# Mutating a helical minibinder against ribosomal protein bS6

The binder covered one face of the β-sheet of small ribosomal subunit protein bS6 from Cyanophyceae, along with neighbouring loops. This surface mixed nonpolar and aromatic side chains with several arginines and a glutamate.

Target sequence: MTVALKPFYETMYILRPDLGEELTQQAIEKFKTTLGDLGGEEIQVLNRGRRRLAYPIRKFSDGIYIQLNYYGGSNTVTAFERAMRLSEDVMRYLTIAQEPPEPIPGAEPLDIATPE

The starting design was a 76-residue minibinder with three helices, the first of which made most of the contacts.

Starting sequence: EEEEEEEGDEEEEREVWGNLSLLIPRFQYALKEAKSRRERRRVRRRYRSYFRRMRAELPEASRAEFDAMLRRVGID

Backbone model:
Amino acid sequence: MTVALKPFYETMYILRPDLGEELTQQAIEKFKTTLGDLGGEEIQVLNRGRRRLAYPIRKFSDGIYIQLNYYGGSNTVTAFERAMRLSEDVMRYLTIAQEPPEPIPGAEPLDIATPE
Amino acid sequence: EEEEEEEGDEEEEREVWGNLSLLIPRFQYALKEAKSRRERRRVRRRYRSYFRRMRAELPEASRAEFDAMLRRVGID
Repeated sequence: MTVALKPFYETMYILRPDLGEELTQQAIEKFKTTLGDLGGEEIQVLNRGRRRLAYPIRKFSDGIYIQLNYYGGSNTVTAFERAMRLSEDVMRYLTIAQEPPEPIPGAEPLDIATPE
Repeated sequence: EEEEEEEGDEEEEREVWGNLSLLIPRFQYALKEAKSRRERRRVRRRYRSYFRRMRAELPEASRAEFDAMLRRVGID
């Protein structure tokens, strides 16, 4: 995908399990909106649900696991992670860079076809 | 109360285990989402690199438990 416009990232985060359904949904929507405001594009939200943690975090042994897939720059990631770090609802977050799921349609590679 | 200040003490190892709580399920979903043998092989290679780095950050005494956990979740 050599000419993709922006890198593709996955940010995973864990919400406190004691927020209740309504506040959980509000937090999910808030972070989606925040990511978009910071430059994230084509944002996909995956609610992976309540899961037992491999190790307890802040006295909790489970949490609500959310995954965000998006395009953005490294500045987008840094700013978004700061927003999550400042939130009392987010117990842990981790961002990994991934290959884009699809090539850009119609993009021509730089290799030049020589008819002859 | 801020999580970052707590990381300055005994929490460095706890941080590794916390990140594992995110990375294991992501790996499992990546394997289930893979549609070919080539894609699964790429997923295993990528995530093995992540897990190896995390293992290196653990004290030696904790590495056996780390390895046992990865074996239980199917990390080759």

All structures and outcomes were computed rather than measured, with effects on binding inferred from models of each complex. Each variant was built on and compared with the working design, the best found up to that point. Target residues are identified as such; all others belong to the binder.

## E1D + R26K

This variant was a poorer predicted binder than the starting design and was discarded. R26 had formed a salt bridge with target E10 and lain against target M12 and Q67, whereas E1 had no stable contact. Lysine keeps the charge but lacks arginine's broad guanidinium group, which may have mattered. However, the variant could not be placed reliably on the target, leaving the cause unresolved.

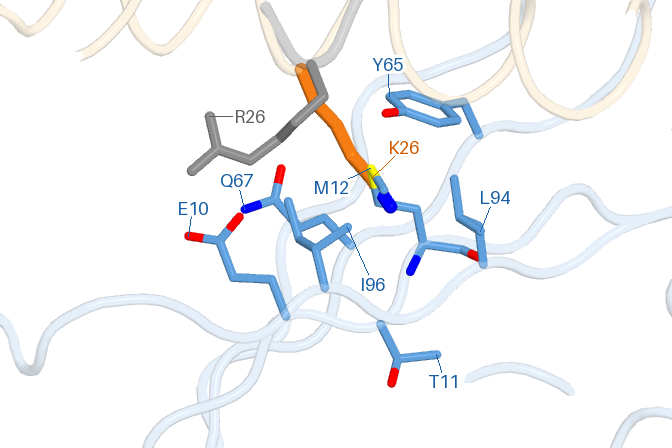
R26K, overlaid on the earlier design's pose, with the old side chain gray, the new one orange and target residues including E10, M12 and Q67 blue. In every panel, a dashed line is a polar contact in that particular model; the text goes by what most predictions agree on, which may be fewer bonds.

## N19Q + S21N

The pair gave a better predicted binder and became the working design. N21 kept serine's hydrogen bonds to the backbone of target A54 and Y55, while adding packing against target Y55 and a hydrogen bond from its own backbone to target Y65. Nearby, L23 gained contact with target L94, although L22 lost target Y65. Q19 remained as peripheral as N19, so a closer fit at position 21 was the likelier explanation, though neither mutation was tested alone.

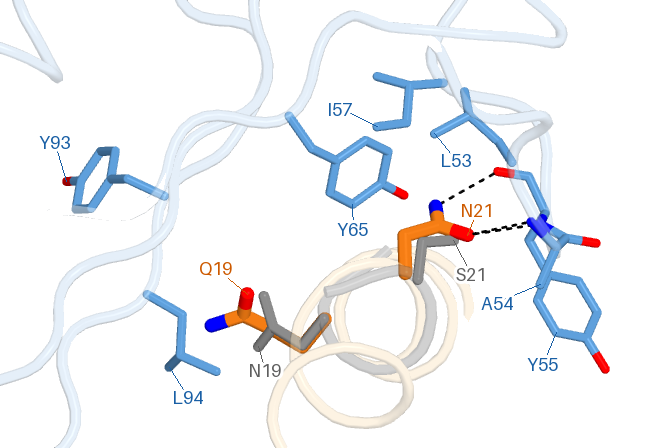
S21N and N19Q with target L53, A54, Y55, Y65, Y93 and L94.

## N21F + R42N

A much poorer predicted binder resulted, with no dependable model of the complex. Phenylalanine is bulky and cannot supply the side-chain hydrogen bonds that N21 had made to the target loop. R42N also removed the charge behind a salt bridge to target E99. Either loss could have contributed.

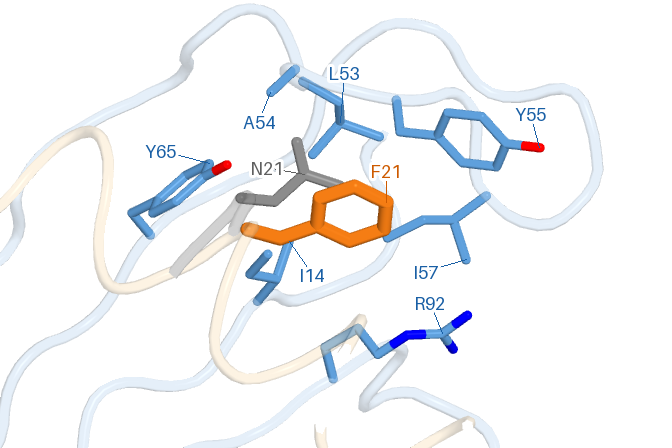
N21F beside target L53, A54, Y55 and Y65.

## R26N + Y47I

These mutations made the design a poorer predicted binder. N26 still reached target E10, but through a neutral hydrogen bond instead of a salt bridge, and it no longer touched target M12. On helix 2, I47 retained neither tyrosine's packing against target I96 nor its hydrogen bond to target Q98. The shorter side chains apparently covered this end of the site less well.

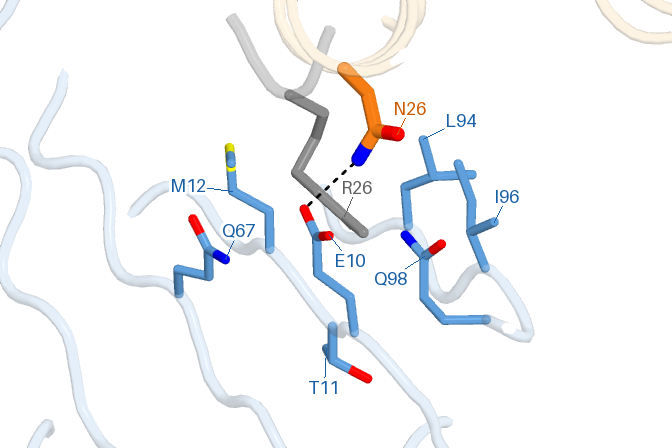
R26N with target E10, M12 and I96.

## L22F + R46Q

The variant was a poorer predicted binder. L22 had sat in the middle of the sheet, among target M12, Y13, I14, R92, Y93 and L94, and phenylalanine kept all of these except target Y13. Q46 lost arginine's hydrogen bonds to target Q98 and the backbone of target A97, and the bond from Y47 to target Q98 also disappeared. The cost may have come from loosening helix 2, from the larger ring, or both.

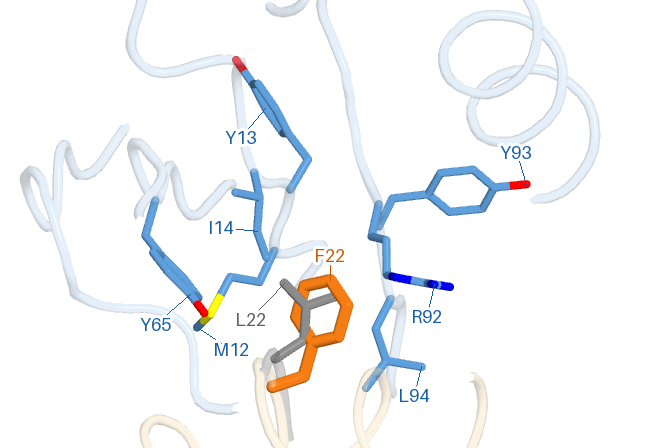
L22F among target M12, Y13, I14, R92, Y93 and L94.

## E15W + Q19Y

Together these produced a far poorer predicted binder, whose position on the target was uncertain. E15 had paired with the positive charge of target R92, while Q19 had only grazed target R92, Y93 and L94. Removing the salt bridge and crowding this strand with large rings were both plausible causes.

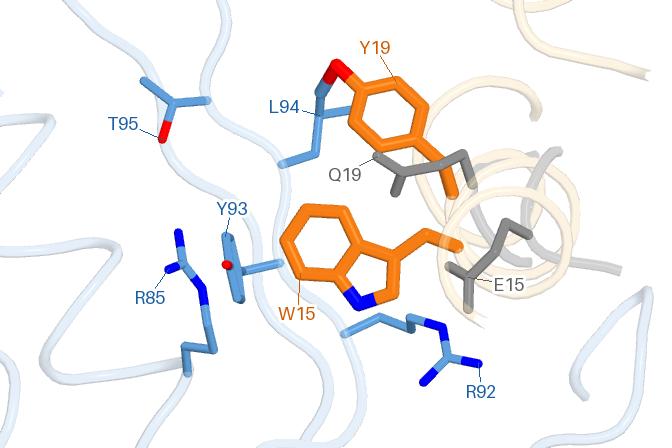
Q19Y and E15W near target R92, Y93 and L94.

## Y29L

This single mutation yielded a better predicted binder and was carried forward. Y29 had rested on target M12 and R48 and hydrogen-bonded to target R51, whereas leucine only brushed target R48 and Q67. L22 regained target Y65, but other contacts were lost, including the salt bridge from E33 to target R48. The contacts did not readily explain the gain; perhaps the smaller, helix-favoring leucine let helix 1 settle more comfortably.

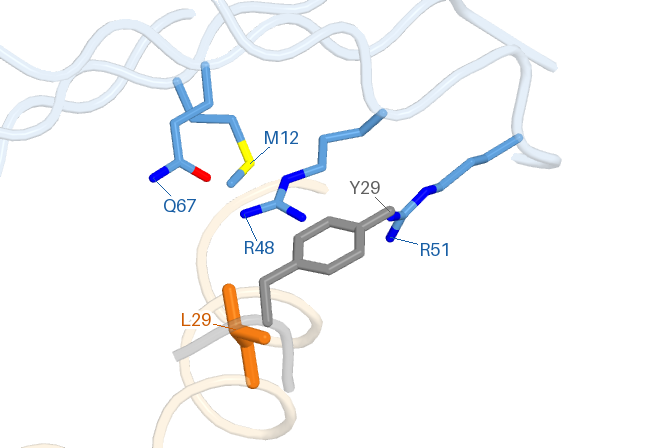
Y29L with target M12, R48, R51 and Q67.

## N21W + L23I

The result was a much poorer predicted binder, for which no reliable binding arrangement emerged. Tryptophan replaced the small amide that had bonded to the backbone of target A54 and Y55, and β-branched isoleucine replaced a leucine resting on target L94. As with N21F, the loop seemed to accommodate a large ring badly, although both variants carried a second mutation.

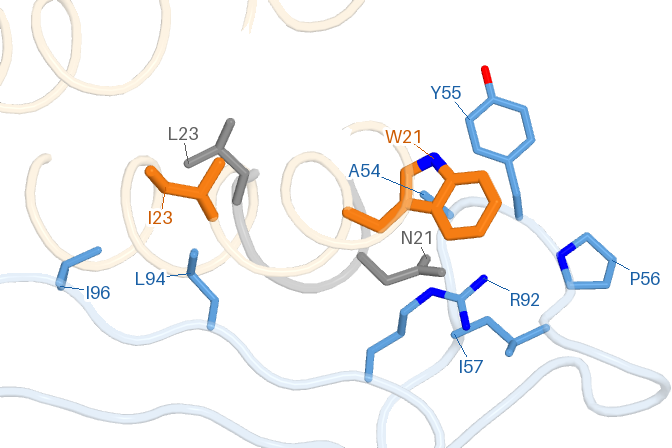
N21W and L23I with target A54, Y55, I57, L94 and I96.

## L22I + P25E

This combination was a better predicted binder and replaced the working design. P25 had made only marginal contact, but E25 formed a salt bridge with target R51 and packed against target M12, R51 and Y65. Replacing proline also restored a backbone amide hydrogen, which may have steadied helix 1. I22 held the central patch, though without target Y13 and Y65, and E33 recovered its salt bridge to target R48. The new contacts pointed to E25, but its contribution was not isolated.

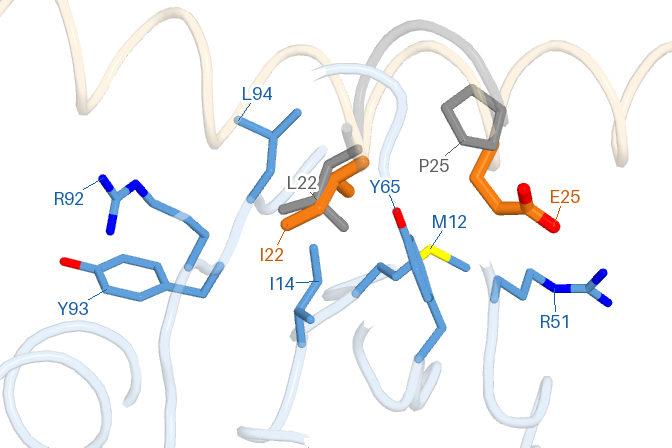
L22I and P25E with target M12, I14, R51, Y65 and L94.

## E15L

Leucine at position 15 made a poorer predicted binder. Both side chains merely skimmed target R92, so direct contacts offered little explanation. Glutamate had formed a salt bridge with that arginine in earlier models, suggesting that its charge remained useful even without close pairing.

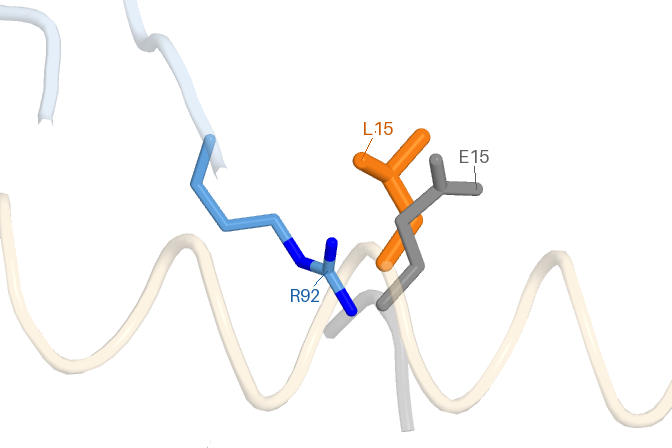
E15L beside target R92.

## F66L

The variant was a comparable predicted binder, and the working design kept F66. Neither side chain at this helix 3 position made lasting contact with the target, consistent with a conservative exchange outside the interface.

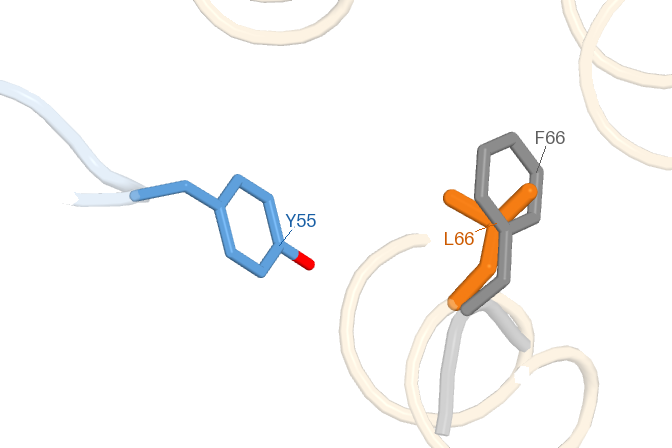
F66L with target Y55.

## R26F + F66L

This pair was a poorer predicted binder. F26 gave up the salt bridge to target E10 and instead spread over target E10, M12, Q67 and I96, while M54 gained contact with target L94. Because F66L alone had changed little, R26F was the probable source of the decline. In this background, added packing apparently did not repay the lost charge pair.

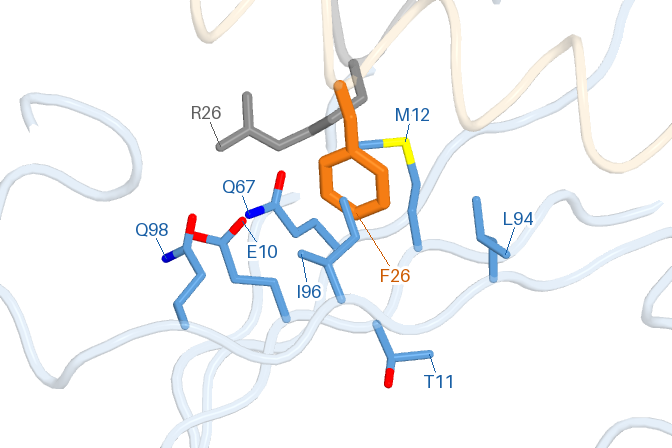
R26F with target E10, M12, Q67 and I96.

## R14F + Q19F

The two phenylalanines gave a far poorer predicted binder. The backbone of R14 had hydrogen-bonded to target R92, and Q19 had by this stage acquired a hydrogen bond to the backbone of target Y93. Both bonds vanished, leaving F19 against target R92 and F14 scarcely in contact. Y50 also lost its bond to the backbone of target A97. Together with E15W + Q19Y, this suggested that the strand suited polar partners better than aromatic ones.

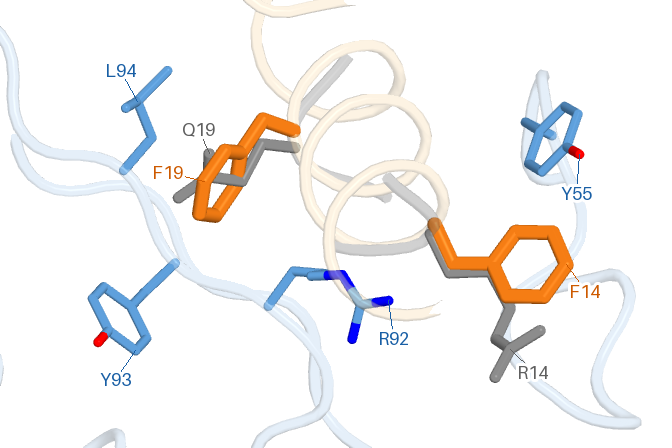
Q19F and R14F with target Y55, R92, Y93 and L94.

## G18M

Replacing this glycine produced a poorer predicted binder. G18 had been in slight contact with target I57 and R92, and methionine packed against both. Elsewhere, however, E25 lost target M12 and R46 lost its hydrogen bond to the backbone of target A97. The added bulk may have shifted the binder, trading local packing for the fit farther along the sheet.

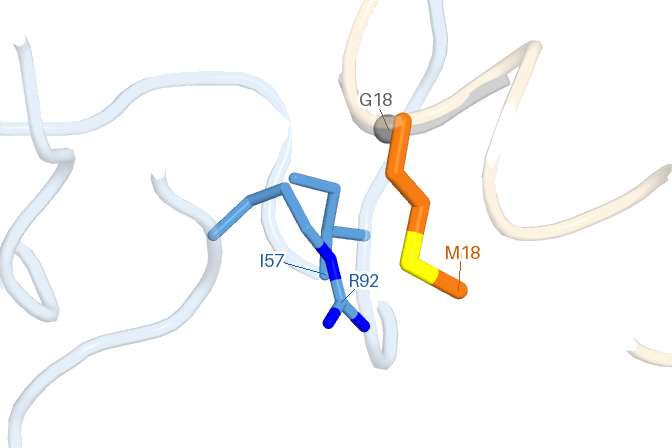
G18M with target I57 and R92.

## W17L + R26L

As a predicted binder, this variant was about equal to the working design, and it was not adopted. L17 preserved tryptophan's contact with target Y55. L26 exchanged the salt bridge to target E10 for nonpolar contact with target M12 and I96, while E15 paired with target R92 and L20 reached target Y55. Both leucines may have been tolerated, or their effects may have cancelled.

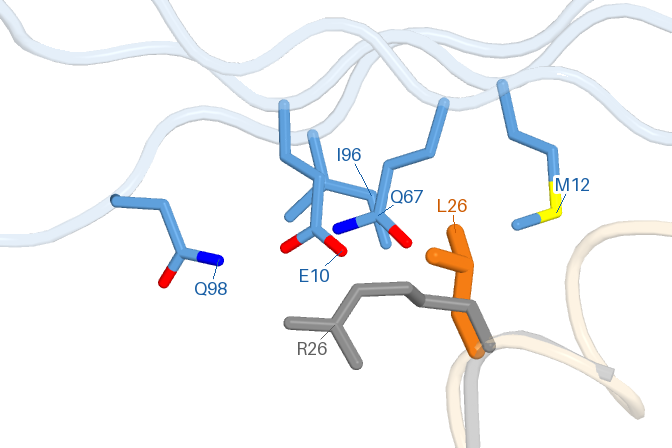
R26L with target E10, M12 and I96.

## I22T + R46L

These mutations led to a much poorer predicted binder that could not be positioned with confidence. Threonine put a smaller, polar side chain where I22 had covered the patch around target M12, I14 and L94, and burying an unpaired hydroxyl there would probably be costly. Leucine could not reproduce the hydrogen bond from R46 to the backbone of target A97, so both helices may have lost an anchor.

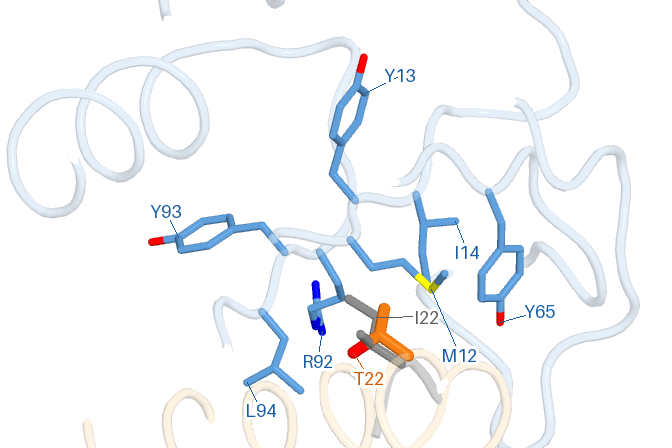
I22T among target M12, I14, R92, Y93 and L94.

## Y47P + Y50F

The variant was a far poorer predicted binder. Both tyrosines had leaned on target I96, with Y47 hydrogen-bonding to target Q98 and Y50 to the backbone of target A97. P47 made no persistent contact, F50 hardly reached target I96, and R46 also lost its hydrogen bond. Proline may have distorted helix 2, compounding the removal of the hydroxyl groups.

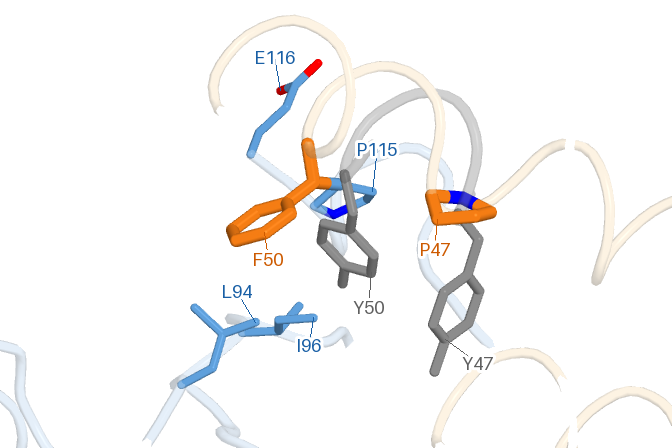
Y50F and Y47P with target L94 and I96, the old binder superimposed on the new pose.

## R26F + M69F

A better predicted binder emerged and became the working design. F26 replaced the salt bridge with packing across target E10, T11, M12 and I96, and E33 lost its pairing with target R48. On helix 3, F69 kept methionine's contact with target A54 and extended to the ring of target Y55. Since R26F had fared worse alongside F66L, the gain plausibly depended on F69 or on the combination, but M69F was not tested alone.

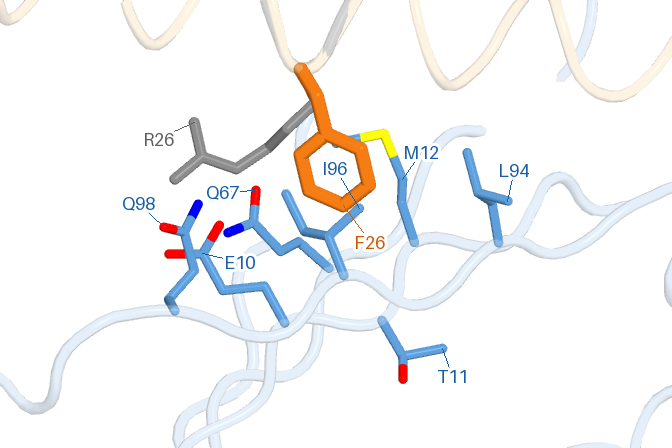
R26F with target E10, T11, M12 and I96.

## W17Q + S62K

This pair made a much poorer predicted binder. Q17 still touched target Y55, and position 62 had no consistent target contact before or after. F69, however, lost both target A54 and Y55. The large tryptophan may have helped hold helix 3 against the loop, although an effect of K62 on that helix could not be excluded.

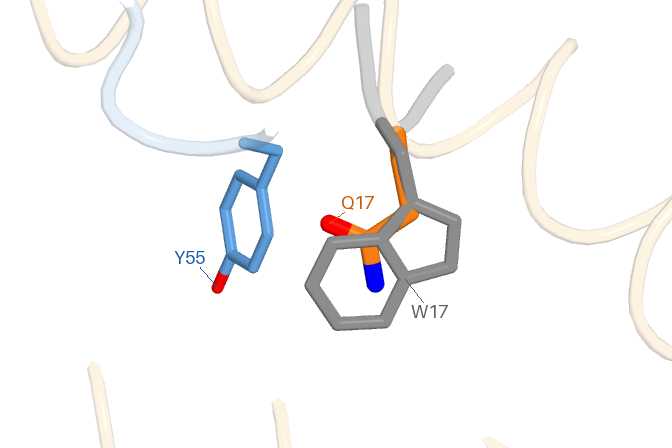
W17Q beside target Y55.

## The final design: N19Q + S21N + L22I + P25E + R26F + Y29L + M69F

The best design overall was the one obtained with R26F + M69F. It was a far better predicted binder than the starting design, and its interface was modelled with confidence.

Final sequence: EEEEEEEGDEEEEREVWGQLNILIEFFQLALKEAKSRRERRRVRRRYRSYFRRMRAELPEASRAEFDAFLRRVGID

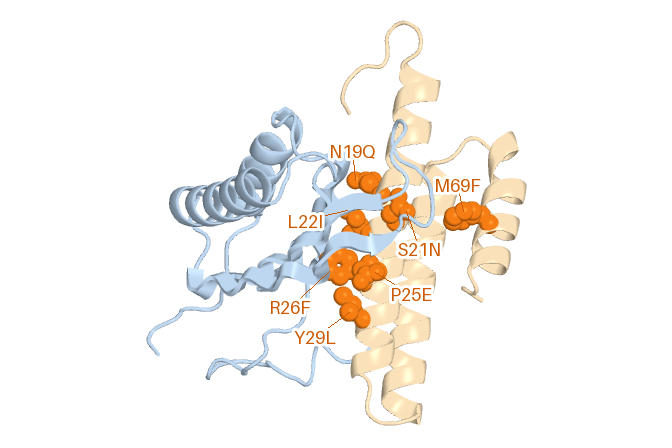
The final complex, with the target pale blue, the binder pale orange and side chains that differ from the start shown as orange spheres.

## What the predictions favored

The predictions favored a nonpolar centre on helix 1, with I22 and L23 covering the patch formed by target M12, I14 and L94. Around it they favored matched polar groups: a small hydrogen-bonding residue, N21, at the backbone of target A54 and Y55; an acid, E25, against target R51; and polar residues at positions 14, 15 and 19 near target R92 and Y93. Glycine was preferred to methionine at position 18, and leucine to tyrosine at position 29.

On the flanks, the aromatic W17 and F69 met target Y55, while R46 and Y50 held helix 2 against target A97 and I96. Position 26 depended on context, with phenylalanine improving on arginine only in the company of F69.

The changes to avoid, mostly inferred from paired mutations, were aromatic rings at positions 14, 15, 19 and 21, polar replacements at 17 and 22, loss of the acid at 15 or the arginine at 46, and proline within helix 2. Extra packing alone did not reliably improve predicted binding, particularly when it came at the expense of hydrogen bonds to the target's backbone.